# Fitting a minibinder to a DUF2958 domain

How does a small helical protein hold on to a surface that is partly oily and partly charged? Our target, a DUF2958 domain-containing protein from an unclassified Dyadobacter, poses that problem. Its site mixes hydrophobic side chains on strands with acidic groups, exposed loop backbone and a helix bearing lysines. Covering the oily parts can be favorable, but any polar group buried along the way needs a partner to replace the water it loses.

The target sequence, possibly one domain of the protein: MSQMIPQNLIEIMIHNAQEVQNDLGKDHSPVVKLHSKYGRAIWLLSELDPVNNIAFGLCDLGQGKPELSYVSLTDLASIKHARLKVPMVEADPGFDGKYPMSIYLKAAKAAGRVVEDDAVLLKV

The starting binder, 83 residues long: MELLDILVKSIELYQKLPYASKGESEEEEEAREEFEEELEKVREEVRRIVEENEIDEEEERELAGAIRLKLRNLFIKFLAKIR

The two are predicted to dock like this:
């Protein structure tokens, strides 16, 4: 079985969380996009607490209420399809988080869903 | 509890960050008030834990990590509101 998030991206998110300790106002860009293979959920994650294995980011469960949240990477990795027994959550390897998280959040709240379109994000 | 002392200091610094902006709009004032209200809830959570508990080092590290993430949530929400 492959790892849900590549190790180098995990290390970047851990570094991002550590950087905040010396710059409390830092507004990191998302590092990883996760999505549900058989659903509408999307997670844009920027920071990771390795002690609790809890990530911070923008969560859109497909119900029109994107919001910042914490998510257990252990819990996400454990979600399997009831019949197929394969992982439900996977990373999107093509994602490139170019904007600070607060920009993604503002755009997502206005649209009711995660927005990735540069034309929209540049105007926030 | 050395990690919790660091968190208390971080909360004090977070309380000052919204006022580094010179924005005076009603929306910015509302955003600062919401941030302060939620930050106070985190401060009370930390205070209760410090007063009530014998926690071991592992529990303290887990709690400190969780509190840091709550503070990040609050501050980034504040930034999004004032954009």
């Amino acid at each position: 079985m492959s790892q849900m998030i590549p190790q180098n991206l995990i290390e970047i998110m851990i570094h991002n969380a550590q950087e905040v300790q010396n710059d409390l106002g830092k507004d990191h860009s998302p590092v990883v996009k996760l999505h549900s293979k058989y659903g509408r959920a999307i997670w844009l994650l920027s920071e990771l607490d390795p002690v609790n294995n809890i990530a911070f980011g923008l969560c859109d469960l497909g119900q029109g209420k994107p919001e910042l949240s914490y998510v257990s990477l252990t819990d996400l990795a454990s979600i399997k399809h009831a019949r197929l027994k394969v992982p439900m959550v996977e990373a999107d390897p093509g994602f490139d988080g170019k904007y600070p998280m607060s920009i993604y959040l503002k755009a997502a709240k206005a649209a009711g869903r995660v927005v990735e379109d540069d034309a929209v994000l540049l105007k926030v | 509890m050395e990690l919790l002392d660091i968190l208390v200091k971080s909360i004090e610094l977070y309380q000052k960050l919204p006022y580094a902006s010179k924005g005076e709009s009603e929306e910015e004032e509302e955003a600062r008030e919401e941030f302060e209200e939620e930050l106070e809830k985190v401060r009370e959570e930390v205070r209760r834990i410090v007063e009530e508990n014998e926690i071991d080092e592992e529990e303290e590290r887990e709690l400190a990590g969780a509190i840091r993430l709550k503070l990040r949530n609050l501050f980034i929400k504040f930034l999004a509101k004032i954009r």

All structures and effects here are computed by a structure prediction model, so real binding may differ. At the outset, the binder's third helix lies across the site, while its first helix and the following loop meet the target's L24. Every substitution is in the binder, and each variant is built on the best design so far and compared with it.

## A80S

We begin with A80S, at a third-helix alanine resting against the target's S102, L105 and K106. The variant is predicted to bind more weakly. Serine keeps those neighbors, but the binder's Y14 and L17 leave target L24, while its K9 and K16 find polar partners nearby. The local contacts do not explain the loss.

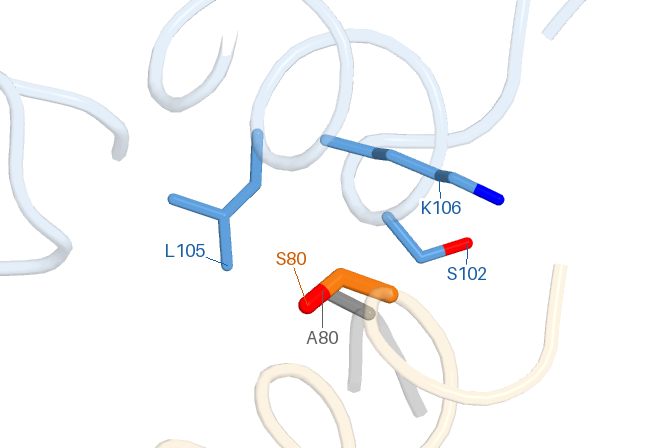
A80S beside target S102, L105 and K106, with the old side chain gray, the new one orange and target residues blue. These views use one predicted model apiece and draw its polar contacts as dashes; the text follows the consensus of the predictions, so the two can differ.

## K70A and A80E

Now A80E, at that same alanine, comes with K70A, at a lysine whose backbone hydrogen-bonds to target Y70. The modelled interface deteriorates sharply. The backbone bond survives, and E80 even adds a salt bridge to target K109. Glutamate may be too bulky or polar here, but we cannot separate the two substitutions.

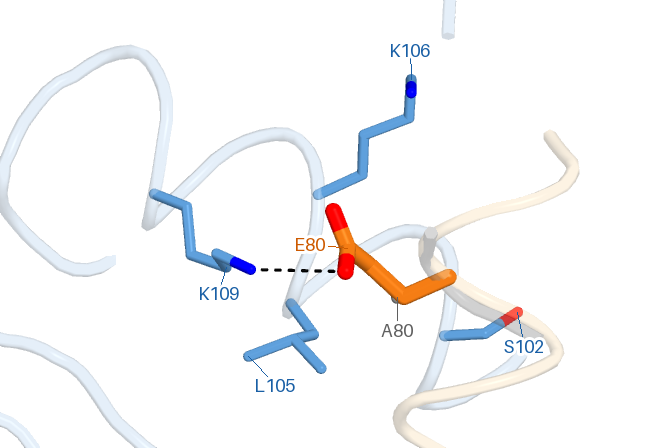
A80E with target S102, L105, K106 and K109.

## E62L

E62L replaces a third-helix glutamate that only grazes target N52. This is expected to hurt. Leucine finds no lasting partner, and the binder's Y14 and L17 again release target L24. Perhaps we have added hydrophobic surface with nothing to cover it.

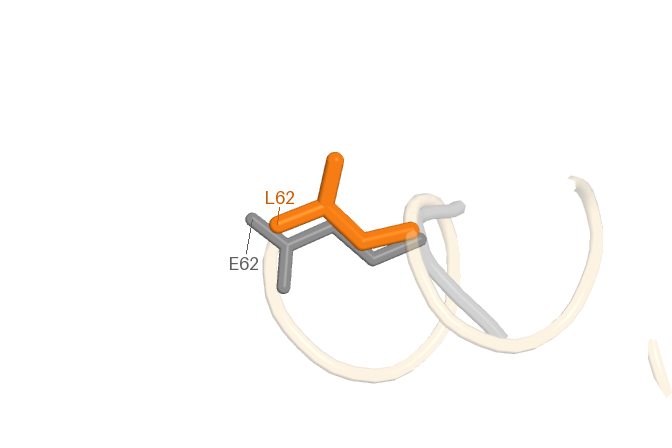
E62L, with the old binder laid onto the new pose and no target residue near enough to draw.

## K77F

K77F puts a ring in place of a third-helix lysine that brushes target L68 and L105. Predicted binding weakens. The phenylalanine does settle against L105, but the pose shifts and the binder's Y14 and L17 lose target L24. The rigid ring may fit only by displacing the binder.

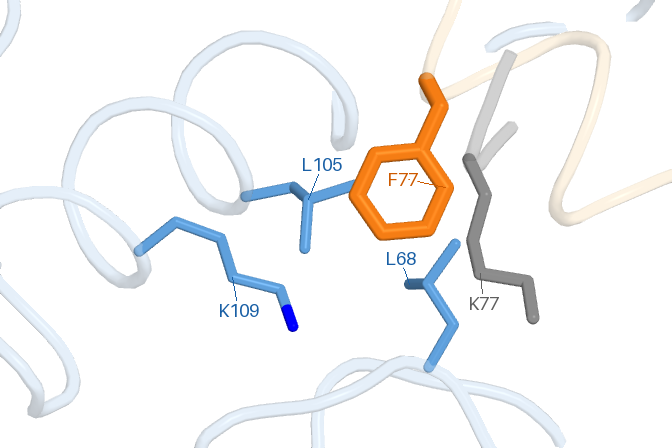
K77F among target L68, L105 and K109.

## A66I

With A66I we enlarge a third-helix alanine that has no persistent contact with the target. The modelled interface improves, and this becomes the best design so far. Isoleucine just reaches target D49 and N52. It may fill some space at the edge of the site, though such faint contacts explain little.

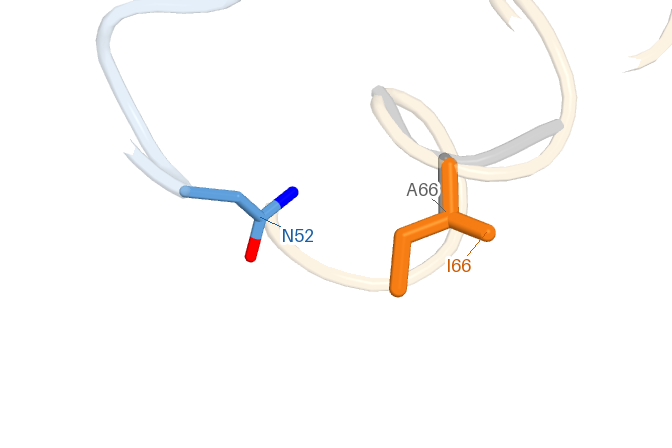
A66I near target N52.

## R83E

R83E reverses the charge of the binder's last residue. The arginine forms a salt bridge with target D27, hydrogen-bonds to S102 and lies against S102, I103 and K106. The variant is predicted to bind much more weakly. Of those interactions, glutamate retains only a bond from its backbone to K106, and its negative charge now sits near D27. Attraction has probably become repulsion.

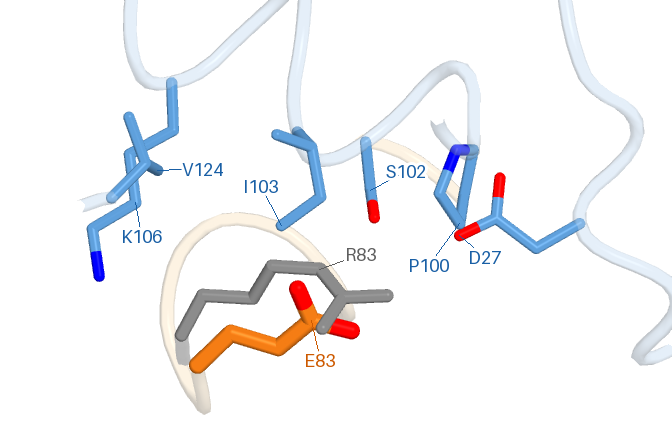
R83E with target D27, S102, I103 and K106.

## R61M and E62L

R61M and E62L alter neighbors on the third helix. The arginine skims target V51, and the glutamate's backbone now hydrogen-bonds to target N52. Together they are expected to hurt badly. Neither new residue stays in contact, and the binder's Y14 and L17 come off target L24. E62L was unfavorable alone on the starting design, but the share due to R61M is unknown.

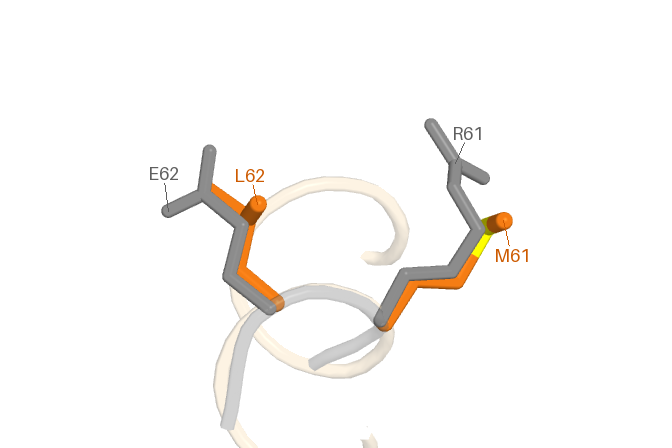
R61M and E62L, with the old binder laid onto the new pose and no target residue within drawing range.

## F75Y

F75Y adds a hydroxyl to a third-helix ring lying over target G25. Tighter binding is predicted, so we carry Y75 forward alongside I66. The ring still covers G25, and the binder's E62 settles against target N52. Glycine leaves its backbone accessible, which may suit a ring with a polar tip, although no new hydrogen bond appears at this stage.

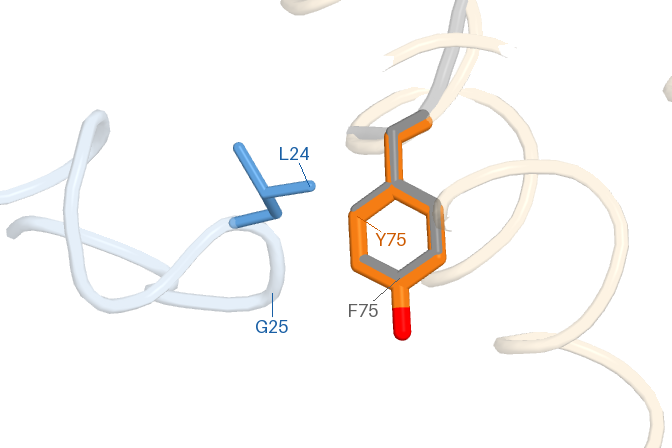
F75Y beside target L24 and G25.

## L17R

L17R changes the loop leucine that leans on target L24. Here the modelled interface deteriorates greatly. Arginine makes no stable contact, and the binder's Y14 loses L24 too. A charged side chain probably prefers water to this small hydrophobic cluster.

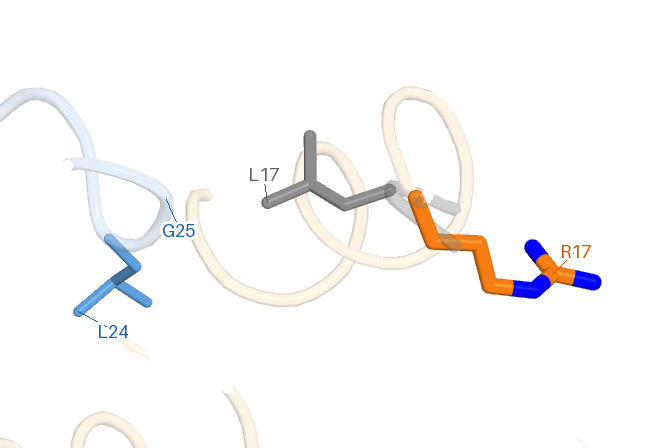
L17R with target L24 and G25.

## R61Y and I76L

Next come R61Y, at the arginine skimming target V51, and I76L, at a third-helix isoleucine nestled among target D27, F56, L68, M101 and S102. Predicted binding falls steeply. Tyrosine gains contact with V51, while leucine loses S102 and keeps the rest. The altered shape at 76 is a suspect, but this pair alone cannot settle it.

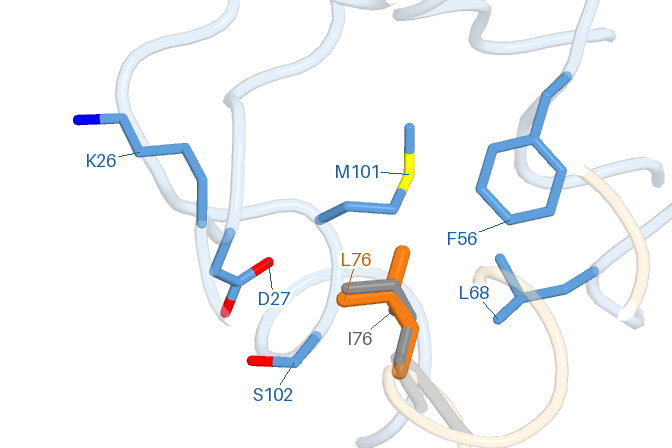
I76L amid target D27, F56, L68, M101 and S102.

## L13W

L13W enlarges a first-helix leucine that touches target L24. This is expected to hurt considerably. Tryptophan still meets L24, but the binder's Y14 and L17 lose it as L71 and Y75 move in. The large ring may crowd this corner.

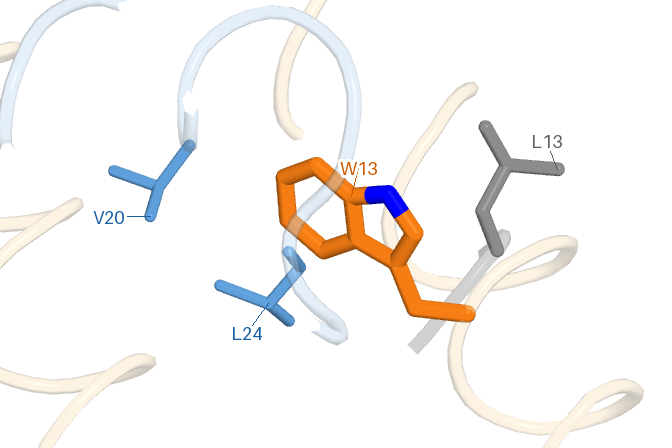
L13W near target V20 and L24.

## I76V

I76V trims one carbon from the isoleucine between target D27, F56, L68, M101 and S102. The modelled interface is about as good as before, and we keep isoleucine. Valine gives up D27 but holds the others, while the binder's N73 slips off target F56. Both side chains branch at the beta carbon, which may preserve the fit.

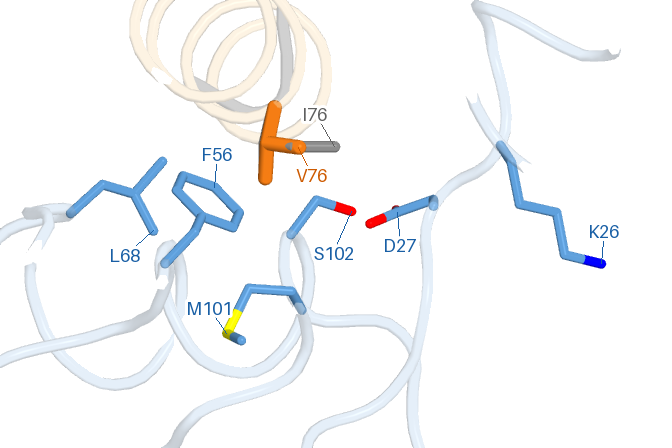
I76V with target D27, F56, L68, M101 and S102.

## Y14H and R72H

Y14H and R72H introduce two histidines. The first-helix tyrosine touches target L24 and bonds to its backbone. The third-helix arginine lies against target V20 and F56, forms a salt bridge with E47 and bonds to the backbones of L24 and K26.

Much weaker binding is predicted. H14 loses contact. H72 keeps V20, F56 and K26, but drops the L24 bond and makes only a hydrogen bond with E47. A shorter, mostly neutral ring probably cannot replace arginine, though either substitution could contribute.

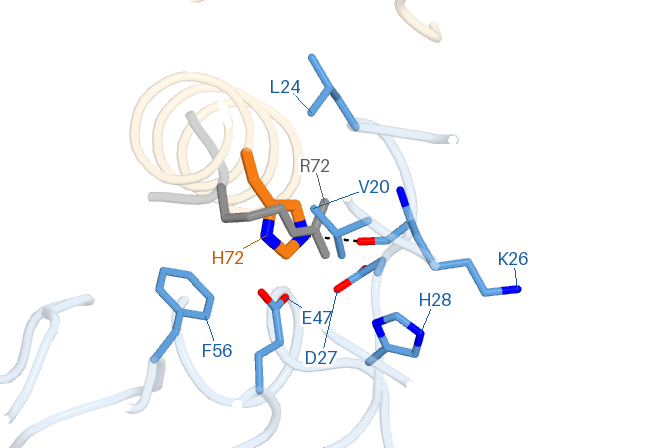
R72H with target V20, L24, K26, E47 and F56.

## E62F and L69F

E62F and L69F place two rings on the third helix. The glutamate touches target N52 and bonds to it through its backbone, and the leucine rests on target I54 and Y70.

The pair is expected to help, and both join the best design so far. F62 lies against N52 and I54, while F69 spreads over D49, I54, A55, F56 and Y70. The binder's I66 now reaches Y70 as well. Broader cover of the hydrophobic strands is the likely benefit, though neither ring can be credited alone. Notice that the binder's Y14 and L17 release target L24 here too, so that loss need not spoil a design.

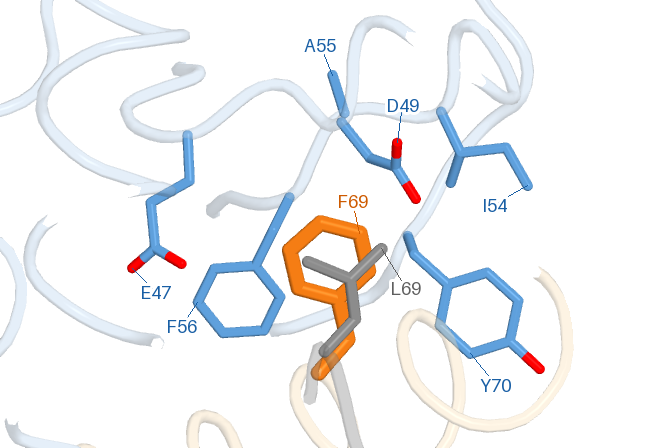
L69F with target D49, I54, A55, F56 and Y70.

## I66N

I66N puts a polar amide where isoleucine now meets target Y70. The modelled interface deteriorates markedly. Asparagine hardly reaches Y70, the binder's F62 loses target N52 and I54, and its F69 loses target A55. Isoleucine seems to support the neighboring rings as part of one hydrophobic patch.

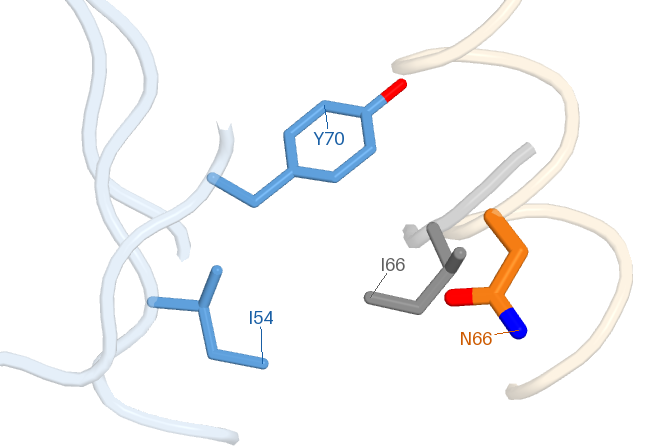
I66N near target I54 and Y70.

## A80S in a new setting

We return to A80S, with the alanine still against target S102, L105 and K106. This time predicted binding is essentially unchanged, and alanine stays. Serine keeps the same neighbors, although the binder's K77 loses target L105. The earlier penalty evidently depends on the rest of the design.

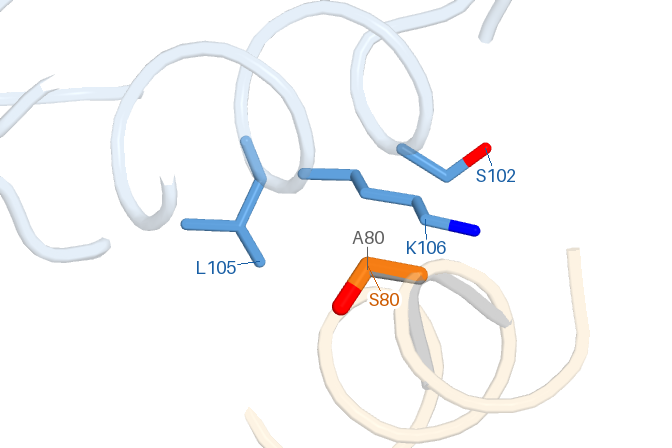
A80S against target S102, L105 and K106.

## N73D

N73D charges a third-helix asparagine that touches target F56 and L68 and bonds to the L68 backbone. It is expected neither to help nor to hurt, so asparagine remains. Aspartate keeps both neighbors but loses the bond. Meanwhile the binder's Y14 and L17 regain target L24 and its F62 loses target I54, so gains and losses may cancel.

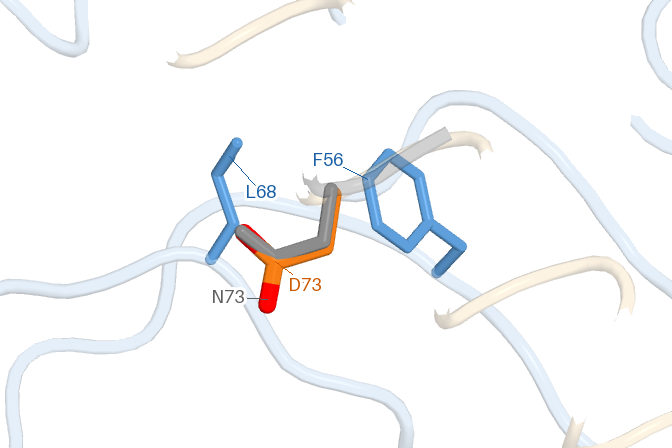
N73D beside target F56 and L68.

## R72K

R72K keeps the positive charge of the arginine that bridges to target E47, bonds to the L24 and K26 backbones and touches V20 and F56. The variant is predicted to bind far more weakly. Lysine preserves the salt bridge, the K26 bond and F56, and adds a bond to target H28, but loses V20 and L24. Charge alone seems insufficient, probably because arginine's flat guanidinium group can cover surface while donating hydrogen bonds in several directions.

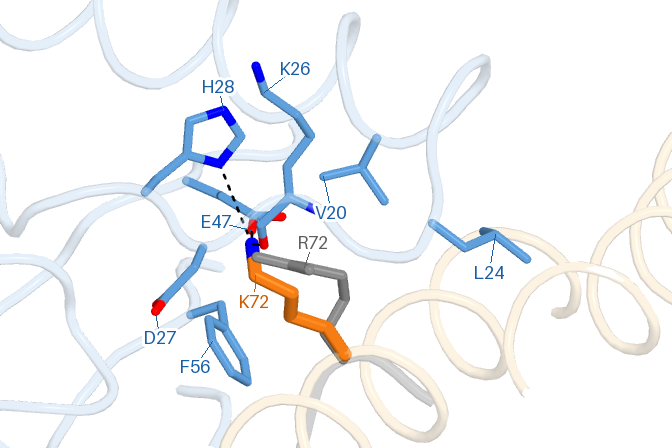
R72K with target V20, L24, K26, H28, E47 and F56.

## I76L

I76L, now alone, replaces the isoleucine touching target F56, L68, M101 and S102. The modelled interface deteriorates severely. Leucine gains D27 but again loses S102, and the binder's Y75 loses a hydrogen bond that it has by now formed with the target's G25 backbone. Since valine was tolerated, the position of the branch appears to matter more than size.

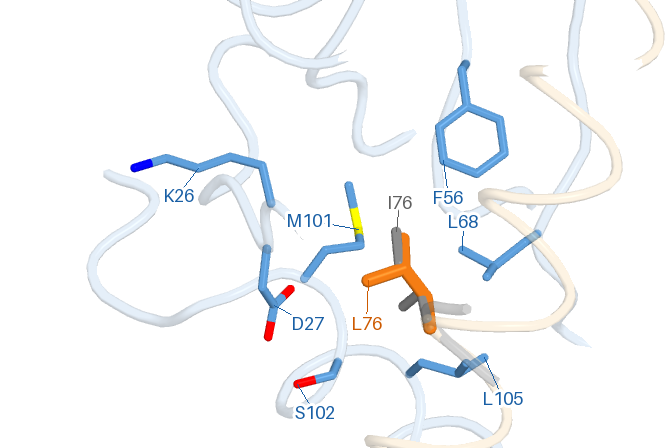
I76L among target D27, F56, L68, M101 and S102.

## What this target asks of a binder

The best design overall carries E62F, A66I, L69F and F75Y. It is predicted to bind much more tightly than the start, and its interface is modelled with confidence.

Its sequence: MELLDILVKSIELYQKLPYASKGESEEEEEAREEFEEELEKVREEVRRIVEENEIDEEEERFLAGIIRFKLRNLYIKFLAKIR

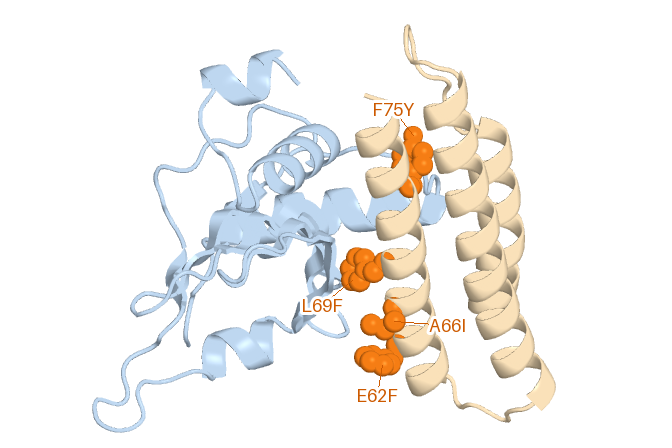
The whole final complex, with the target pale blue, the binder pale orange and side chains that differ from the start as orange spheres.

The predictions favor a third helix that pairs hydrophobic cover with well-placed arginines. Binder R72 ties target E47 to the backbone of L24 and K26, and R83 answers target D27. Between them, position 76 prefers a beta-branched isoleucine or valine against target F56, L68 and M101, and position 75 prefers tyrosine to phenylalanine over target G25. Toward the start of the helix, the favored arrangement is phenylalanines at 62 and 69, tested only together, with isoleucine at 66, covering target I54 and Y70.

In the improved design, binder position 73 accepts asparagine or aspartate, and 80 accepts alanine or serine. Near target L24, the models favor leaving the binder's leucines at 13 and 17 alone.

The predictions argue against lysine at 72, leucine at 76, glutamate at 83 and asparagine at 66. They also disfavor tryptophan at 13, arginine at 17, leucine at 62 and phenylalanine at 77. On this surface, the right charge or hydrophobicity appears to pay only when the side chain also has the shape to fit.